A minibinder against a Panacea domain-containing protein

The target was a Panacea domain-containing protein from an uncultured Megasphaera species, and the starting design was a helical minibinder of 68 residues.

Target sequence: MSYTAKEVAKWFLNYNQYEQKVYGDTEYISDSKLQKLLYYAYGAYLAIYDQRLFDEPIQAGQHGPFVQSVYEAYKHFGLKGITEFEPLQEVFSEQAQSVLQWVYENFGQYTAWALRNMTHAEDPWQEAIANSAMSDAAIVAFFQRNYVEVV

Starting design: KKTLEELLKEMEDLIEEIKELGMDSSYFIDLYESKKEIMEKGKHAMRDYVEFYWKAKKYIREYERENR

Here is the predicted structure of the unmutated complex.
């Protein structure tokens, strides 16, 4: 089952808002960080469940992976944290929510800058033509080898 | 990369967190024992881990919301 990239982005933003209400100290997510979380969720879901989380291409941007439709939706926040929290239009499967929550908890601890640097060091971004779609084959191979394989 | 031992330890730590909050941990103890056998022999340990993780965190998160 696949979703729109915007709907996945809304999931992360709503989860972030929920954390604000529960813990009170959580920083709002910038567009740059949101884009990286989308990328890591996409790669993890593909590697764990062998399915696309969303069908929009992930572009190999200068500042790391990004999805154009999500950029267009949130670029008006610039470098600031996103404070726009729209209700979900889809019910996410248990499998999707498992990956999204895991990604938020494990990659969300890094700054947008740190995540940018991580993606620049990874094969899927390095192998892509600049500002062109990153390959599913490269993404799944890298994630299976580096994030999903259990030794 | 994560080792199987690290994943199992994280699952155990989540059960301990549930106990420390005074919540009923019996469901997660049973789930852990079931998934541990599958994870030790299966090719999809990461699936079992992320699904356990999500269920446990959801249970904890809902409790913490009610006590905030």
């Amino acid at each position: 089952m696949s979703y729109t990239a915007k709907e996945v982005a809304k999931w992360f933003l709503n989860y972030n808002q929920y954390e604000q209400k529960v813990y009170g100290d959580t920083e709002y997510i910038s567009d740059s960080k949101l884009q990286k979380l989308l990328y890591y969720a996409y790669g993890a879901y593909l590697a764990i469940y062998d399915q696309r989380l969303f069908d929009e291409p992930i572009q190999a941007g200068q500042h790391g992976p990004f999805v154009q439709s999500v950029y267009e939706a949130y670029k008006h926040f610039g470098l600031k944290g996103i404070t726009e929290f729209e209700p979900l239009q889809e019910v996410f499967s248990e499998q999707a929510q498992s990956v999204l929550q895991w990604v938020y908890e494990n990659f969300g601890q890094y700054t947008a800058w740190a995540l940018r640097n991580m993606t620049h060091a990874e094969d899927p971004w390095q192998e892509a033509i600049a500002n062109s779609a990153m390959s599913d084959a490269a993404i799944v191979a890298f994630f299976q080898r580096n994030y999903v394989e259990v030794v | 990369k994560k080792t199987l031992e690290e994943l199992l330890k994280e699952m155990e730590d989540l059960i301990e967190e549930i106990k420390e909050l005074g919540m009923d941990s019996s469901y997660f103890i049973d789930l852990y024992e079931s998934k541990k056998e599958i994870m030790e022999k299966g090719k999809h340990a990461m699936r079992d881990y992320v699904e356990f993780y999500w269920k446990a965190k959801k249970y904890i998160r809902e409790y913490e919301r009610e006590n905030r």

All structures and binding outcomes described here were computed, and none was measured.

The binder laid its third helix across the target. Near the start of that helix, M46, R47 and V50 met a largely nonpolar patch that included target I48, Y49 and W102. In the middle, W54 rested against target E94, Q97, S98 and Q101, and at the far end, R61, E64 and R68 reached target Y15, Y18, V22 and Y23. The binder's N-terminus ran alongside the target's C-terminal tail, forming backbone hydrogen bonds. Substitutions always refer to the binder, and each variant was compared with its parent, the best design up to that point.

1. Under R47F + V50M, predicted binding to the target was far worse. In the parent, R47 had lain against target I48 and Y49 and hydrogen-bonded to the I48 backbone, while V50 met target S98 and W102. The variant could not be placed reliably, so its contacts were unknown. Phenylalanine cannot donate arginine's hydrogen bond, but either substitution might have been responsible.

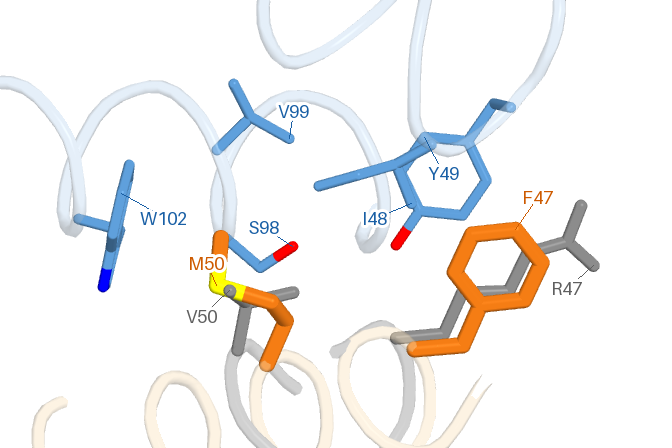
R47F + V50M, with old side chains in gray, new ones in orange and target I48, Y49, S98, V99 and W102 in blue. Here and below, any dashes link polar atoms that lie close in one sampled model; only those that persist from model to model count as bonds in the text.

2. When introduced into the binder, V50I + E64I improved predicted binding. The slightly larger I50 kept valine's contacts with target S98 and W102. I64 exchanged a hydrogen bond to target Y23 for nonpolar contact with V22 and Y23, and binder R61 gained a hydrogen bond to target Y15 and a salt bridge to E19. Added nonpolar surface may have helped at either position. Both substitutions were carried forward.

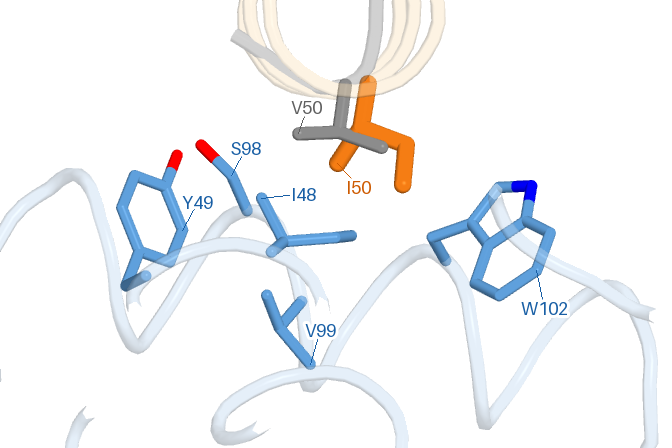
V50I near target I48, Y49, S98, V99 and W102.

3. Adding R47F + E51Q was expected to make binding far weaker. R47 and E51 had both engaged target Y49, the first by lying against it and the second through a hydrogen bond. No dependable model of the complex emerged. Phenylalanine at 47 was shared with variant 1, which cast suspicion on it without isolating it.

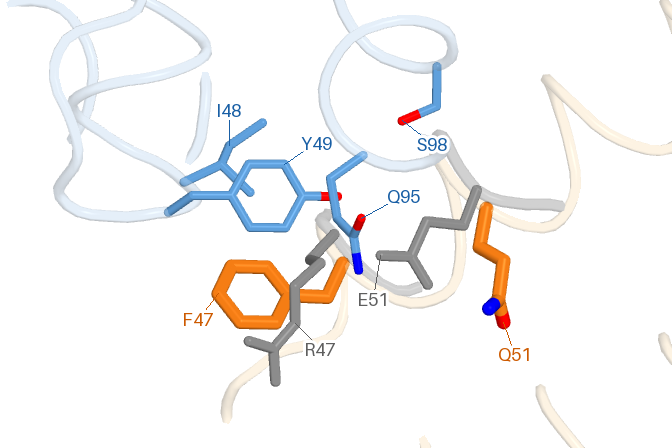
R47F + E51Q near target I48, Y49, Q95 and S98.

4. R61K was expected to strengthen the complex. Near the end of the third helix, lysine preserved arginine's hydrogen bond to target Y15, its contact with Y18 and its salt bridges to E19 and E105, while also reaching V22 and Y23. Binder E62 gained a hydrogen bond to target Y18. The slimmer cation probably fitted better among the tyrosines while still serving the glutamates. This variant became the parent.

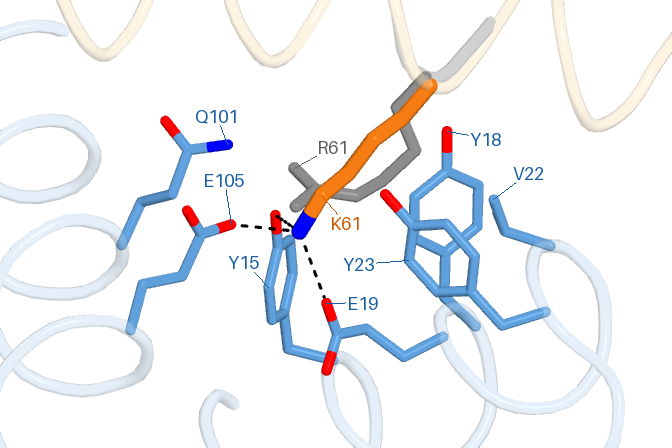
R61K among target Y15, Y18, E19, V22, Y23 and E105.

5. The binder with K1W + E62Q + I64L + R65K was predicted to bind far less avidly than the parent. W1 lay against target R145, E149 and V151 but lacked the backbone hydrogen bond from K1 to target N146. Q62 lost the hydrogen bond to target Y18, and K65 only grazed Y18 and V22, where arginine had rested. L64 added contact with target Y23. With both ends of the interface disturbed, no single cause could be assigned.

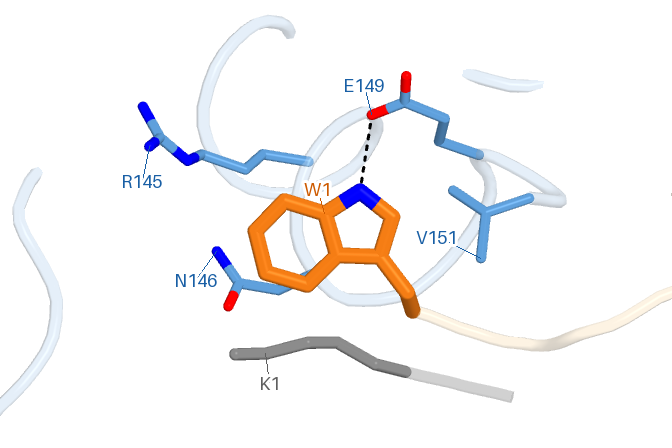
K1W beside target R145, N146, E149 and V151.

6. Under R47M, predicted binding was worse. Methionine lay against target I48 and Y49 just as arginine had in this parent, so the contacts did not explain the decline. Because the substitution stood alone, it suggested that arginine's charged, hydrogen-bonding tip offered something that a flexible nonpolar chain could not.

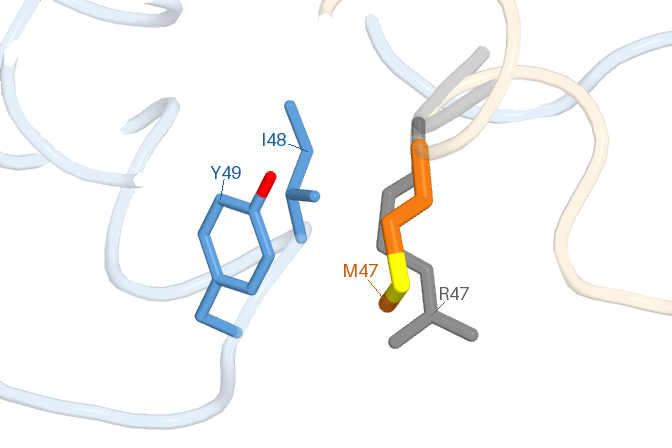
R47M beside target I48 and Y49.

7. When introduced together, Y53Q + R65L greatly improved predicted binding. Y53, midway along the third helix, had touched target W102 and hydrogen-bonded to E105, whereas glutamine only brushed Q101 and W102. L65 moved from arginine's site on target Y18 and V22 to K21. Meanwhile, binder I50 reached target V99, K57 met Q101, and R68 hydrogen-bonded to the V22 backbone. Removing the tyrosine may have let the helix settle more favorably. The pair was retained.

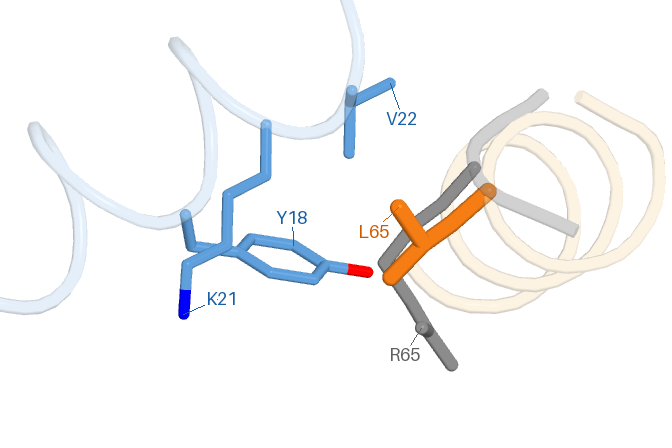
R65L near target Y18, K21 and V22.

8. Adding K1S + A45V + I50L + E62D was expected to make binding tighter. S1 touched target V151, V45 presented a larger nonpolar group to V150, and L50 kept the contacts with S98, V99 and W102. D62 hydrogen-bonded to target Y18, which E62 had only skimmed in this parent. Binder W54 also reached target W11 and K55 paired with E94, although L4 lost its backbone hydrogen bond to V151. The credit could not be divided, and all four substitutions passed into the new parent.

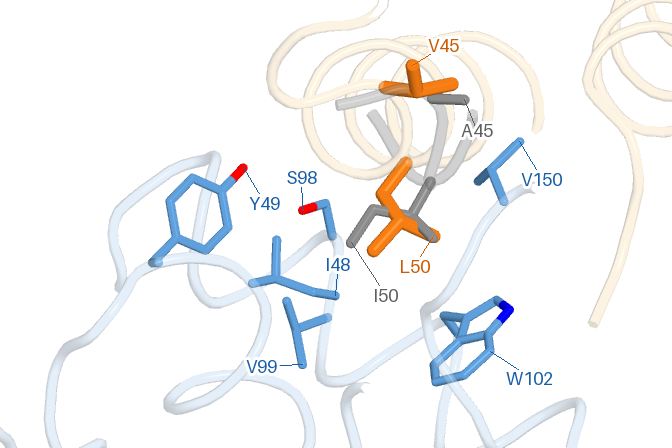
I50L + A45V near target I48, S98, V99, W102 and V150.

9. R47I + E51K was expected to weaken the complex greatly. Position 47 left target I48 and Y49 for S98, giving up its hydrogen bond to the I48 backbone. Position 51 lost its bond to target Y49 and moved to W102, while binder L50 left target S98 and V99. Lysine removed a possible repulsion between E51 and target E94, but any benefit appeared to be outweighed by the displacement of this part of the helix.

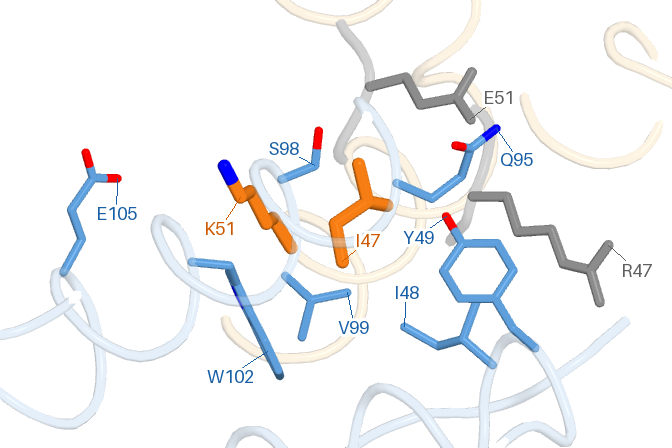
R47I + E51K near target I48, Y49, S98 and W102.

10. The binder with E51K + K58E was predicted to bind far less avidly than the parent, and its position on the target was uncertain. E51 had hydrogen-bonded to target Y49, whereas K58 had scarcely reached target Y18. The recurrence of E51K suggested that lysine suited this site poorly despite the nearby target E94, although the second charge reversal might also have contributed.

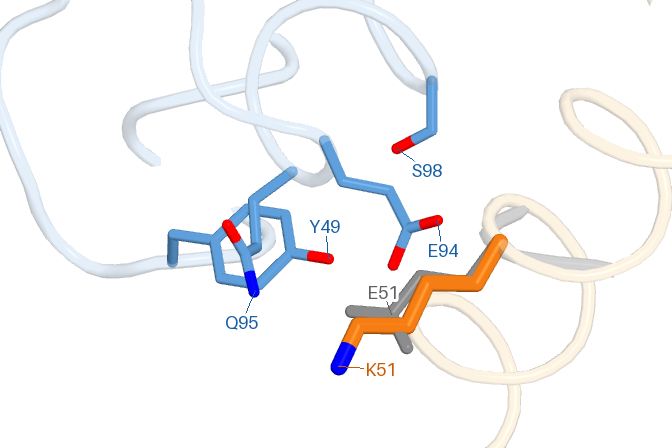
E51K, laid onto the parent's pose, near target Y49, E94, Q95 and S98.

11. Under T3F, predicted binding was far worse. Threonine, in the N-terminal loop, had made only glancing contact with target V150 and V151. Phenylalanine engaged target V148 and E149 instead, while binder K2 lost its backbone hydrogen bond to V151, S1 left V151, and L7 left V150. The bulky ring apparently gained its own contacts at the expense of the existing pairing with the target's tail.

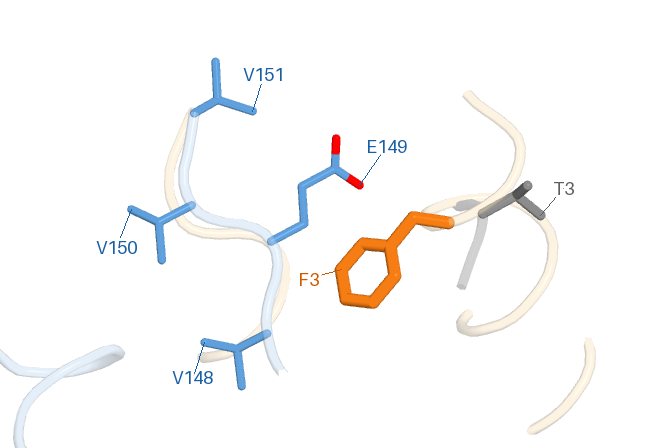
T3F beside target V148, E149, V150 and V151.

12. When introduced into the binder, the reversion Q53Y impaired predicted binding. Tyrosine again lay against target W102 and E105, where glutamine had merely brushed Q101. However, binder L50 lost target S98 and V99, and W54 lost W11, losses that new hydrogen bonds at the N-terminus did not appear to offset. This supported a contribution from Y53Q in variant 7 and suggested that the ring kept its neighbors from seating fully.

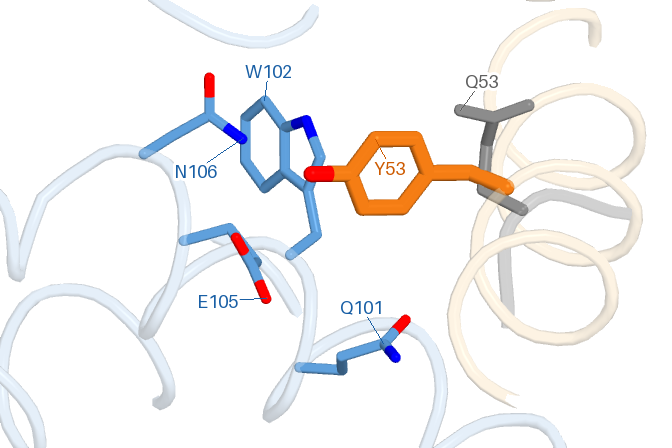
Q53Y near target Q101, W102, E105 and N106.

13. Adding K57N + D62F was expected to make binding weaker. The short, neutral N57 still touched target Q101 but lacked lysine's salt bridge to E105. F62 could not reproduce aspartate's hydrogen bond to target Y18 and hardly touched the ring. The salt bridge from binder K55 to target E94 also disappeared. The loss of polar pairings was a plausible cause, though the two substitutions were not separated.

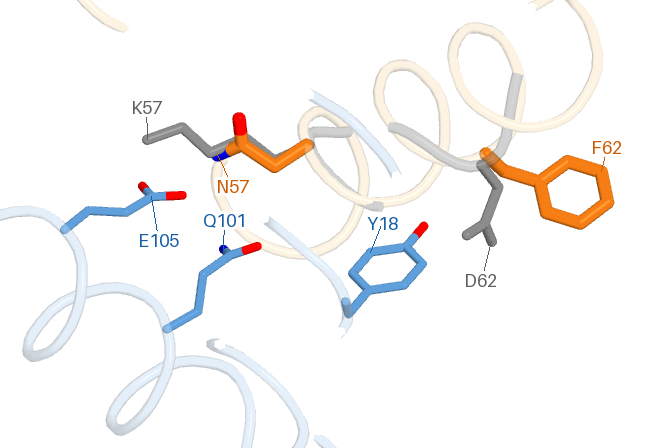
K57N + D62F near target Y18, Q101 and E105.

14. E51Q + W54F was expected to leave the strength of the complex about unchanged, and the parent was kept. Q51 gave up the hydrogen bond to target Y49 but also removed the like charge near E94. F54 retained target Q97, S98 and Q101 and exchanged W11 for E94. Neither the Y49 bond nor tryptophan itself therefore seemed indispensable, although opposing effects might have cancelled.

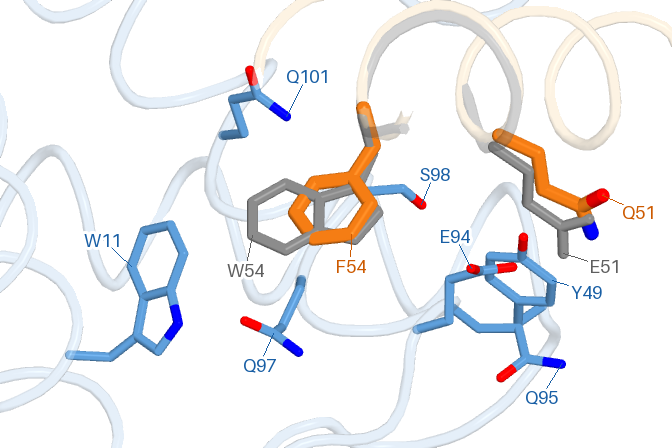
E51Q + W54F near target W11, Y49, E94, Q97, S98 and Q101.

15. The binder with L4F + R47F was predicted to bind less avidly than the parent. In the first helix, F4 remained as marginal to target V150 and V151 as leucine had been. F47 still lay against target I48 and Y49 but lacked the hydrogen bond to the I48 backbone, and binder L50 lost target S98 and V99. The contacts pointed toward position 47, in keeping with its earlier replacements, although L4F could not be excluded.

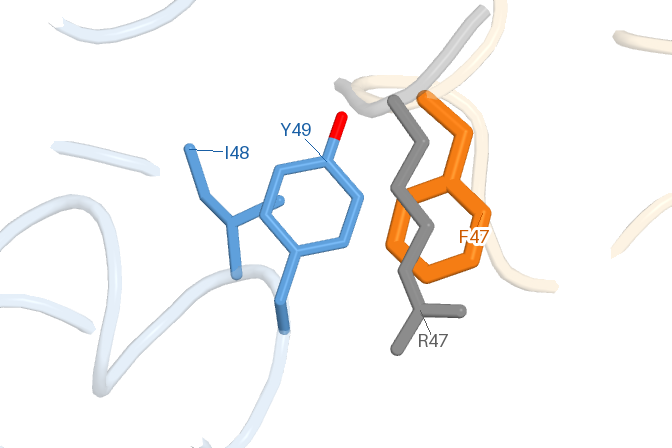
R47F beside target I48 and Y49.

16. Under L4Q + L7K + L50K + E51H, predicted binding was far worse, and no trustworthy arrangement of the complex was found. L7 had rested on target V150, and L50 on target S98, V99 and W102, so lysines would have brought charge to two largely nonpolar sites. The changes also removed the peripheral L4 and the glutamate that bonded to target Y49. Polar replacements in the first helix might have unsettled the binder's own fold as well.

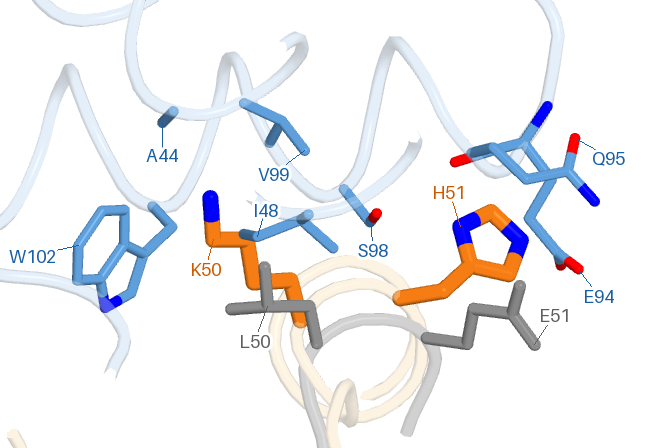
L50K + E51H, laid onto the parent's pose, near target I48, E94, S98, V99 and W102.

17. When introduced together, L50F + K57M greatly impaired predicted binding, and the modelled placement was too uncertain to interpret. Phenylalanine may have been too large for leucine's site against target S98, V99 and W102, while methionine could not have kept lysine's salt bridge to target E105. Either change could have accounted for the result.

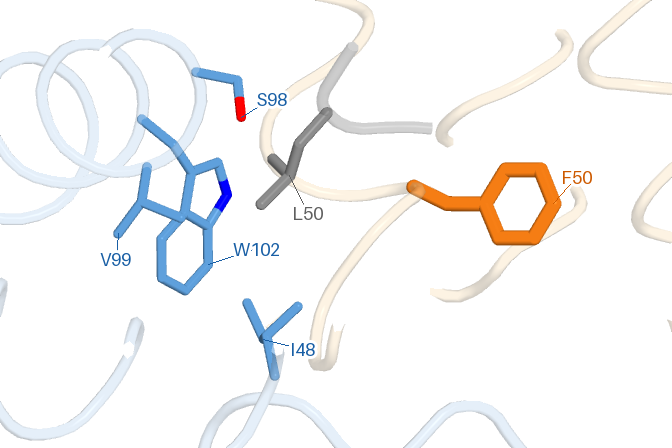
L50F, laid onto the parent's pose, near target I48, S98, V99 and W102.

The best design overall was variant 8, which carried K1S + A45V + V50L + Y53Q + R61K + E62D + E64I + R65L relative to the start. Its predicted binding was far better than that of the starting design, and its interface was modelled with confidence.

Final design: SKTLEELLKEMEDLIEEIKELGMDSSYFIDLYESKKEIMEKGKHVMRDYLEFQWKAKKYIKDYILENR

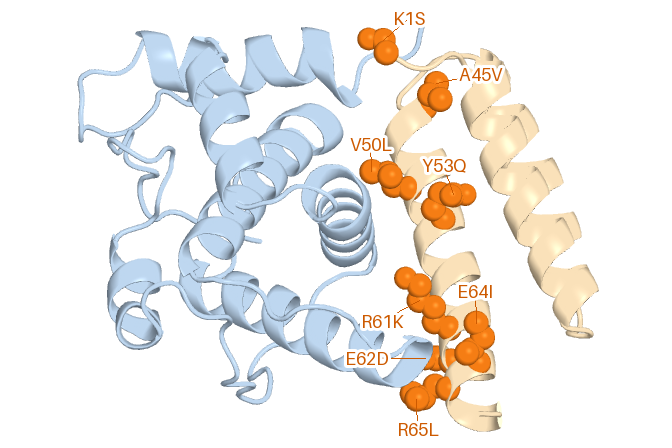
The final complex, with the target in pale blue, the binder in pale orange and the side chains that differ from the start as orange spheres.

The predictions favored a binder whose third helix brought nonpolar side chains to the patch around target I48, V99, W102 and V150. Binder V45, M46 and L50 filled this role. Position 50 appeared to need a branched aliphatic residue, since methionine, lysine and phenylalanine occurred only in much poorer variants, though always with other changes. Arginine was preferred at 47, against target I48 and Y49, and every variant that replaced it with a nonpolar residue fared worse. Position 54 held an aromatic ring against target Q97, S98 and Q101, with either tryptophan or phenylalanine appearing acceptable.

Farther along the helix, the models favored lysines at 57 and 61, facing target E105 and E19, with lysine outperforming arginine at 61. The best design also had aspartate at 62 bonding to target Y18, and aliphatic residues at 64 and 65 against target V22. At the N-terminus, it kept a small residue at 3, the backbone of K2 paired with target V151, and L7 against V150.

The predictions argued against lysine at 51, where glutamate or glutamine seemed tolerable, and against aromatic bulk at 3 and 53. At those last two positions, the larger side chain made more contact of its own but cost its neighbors theirs.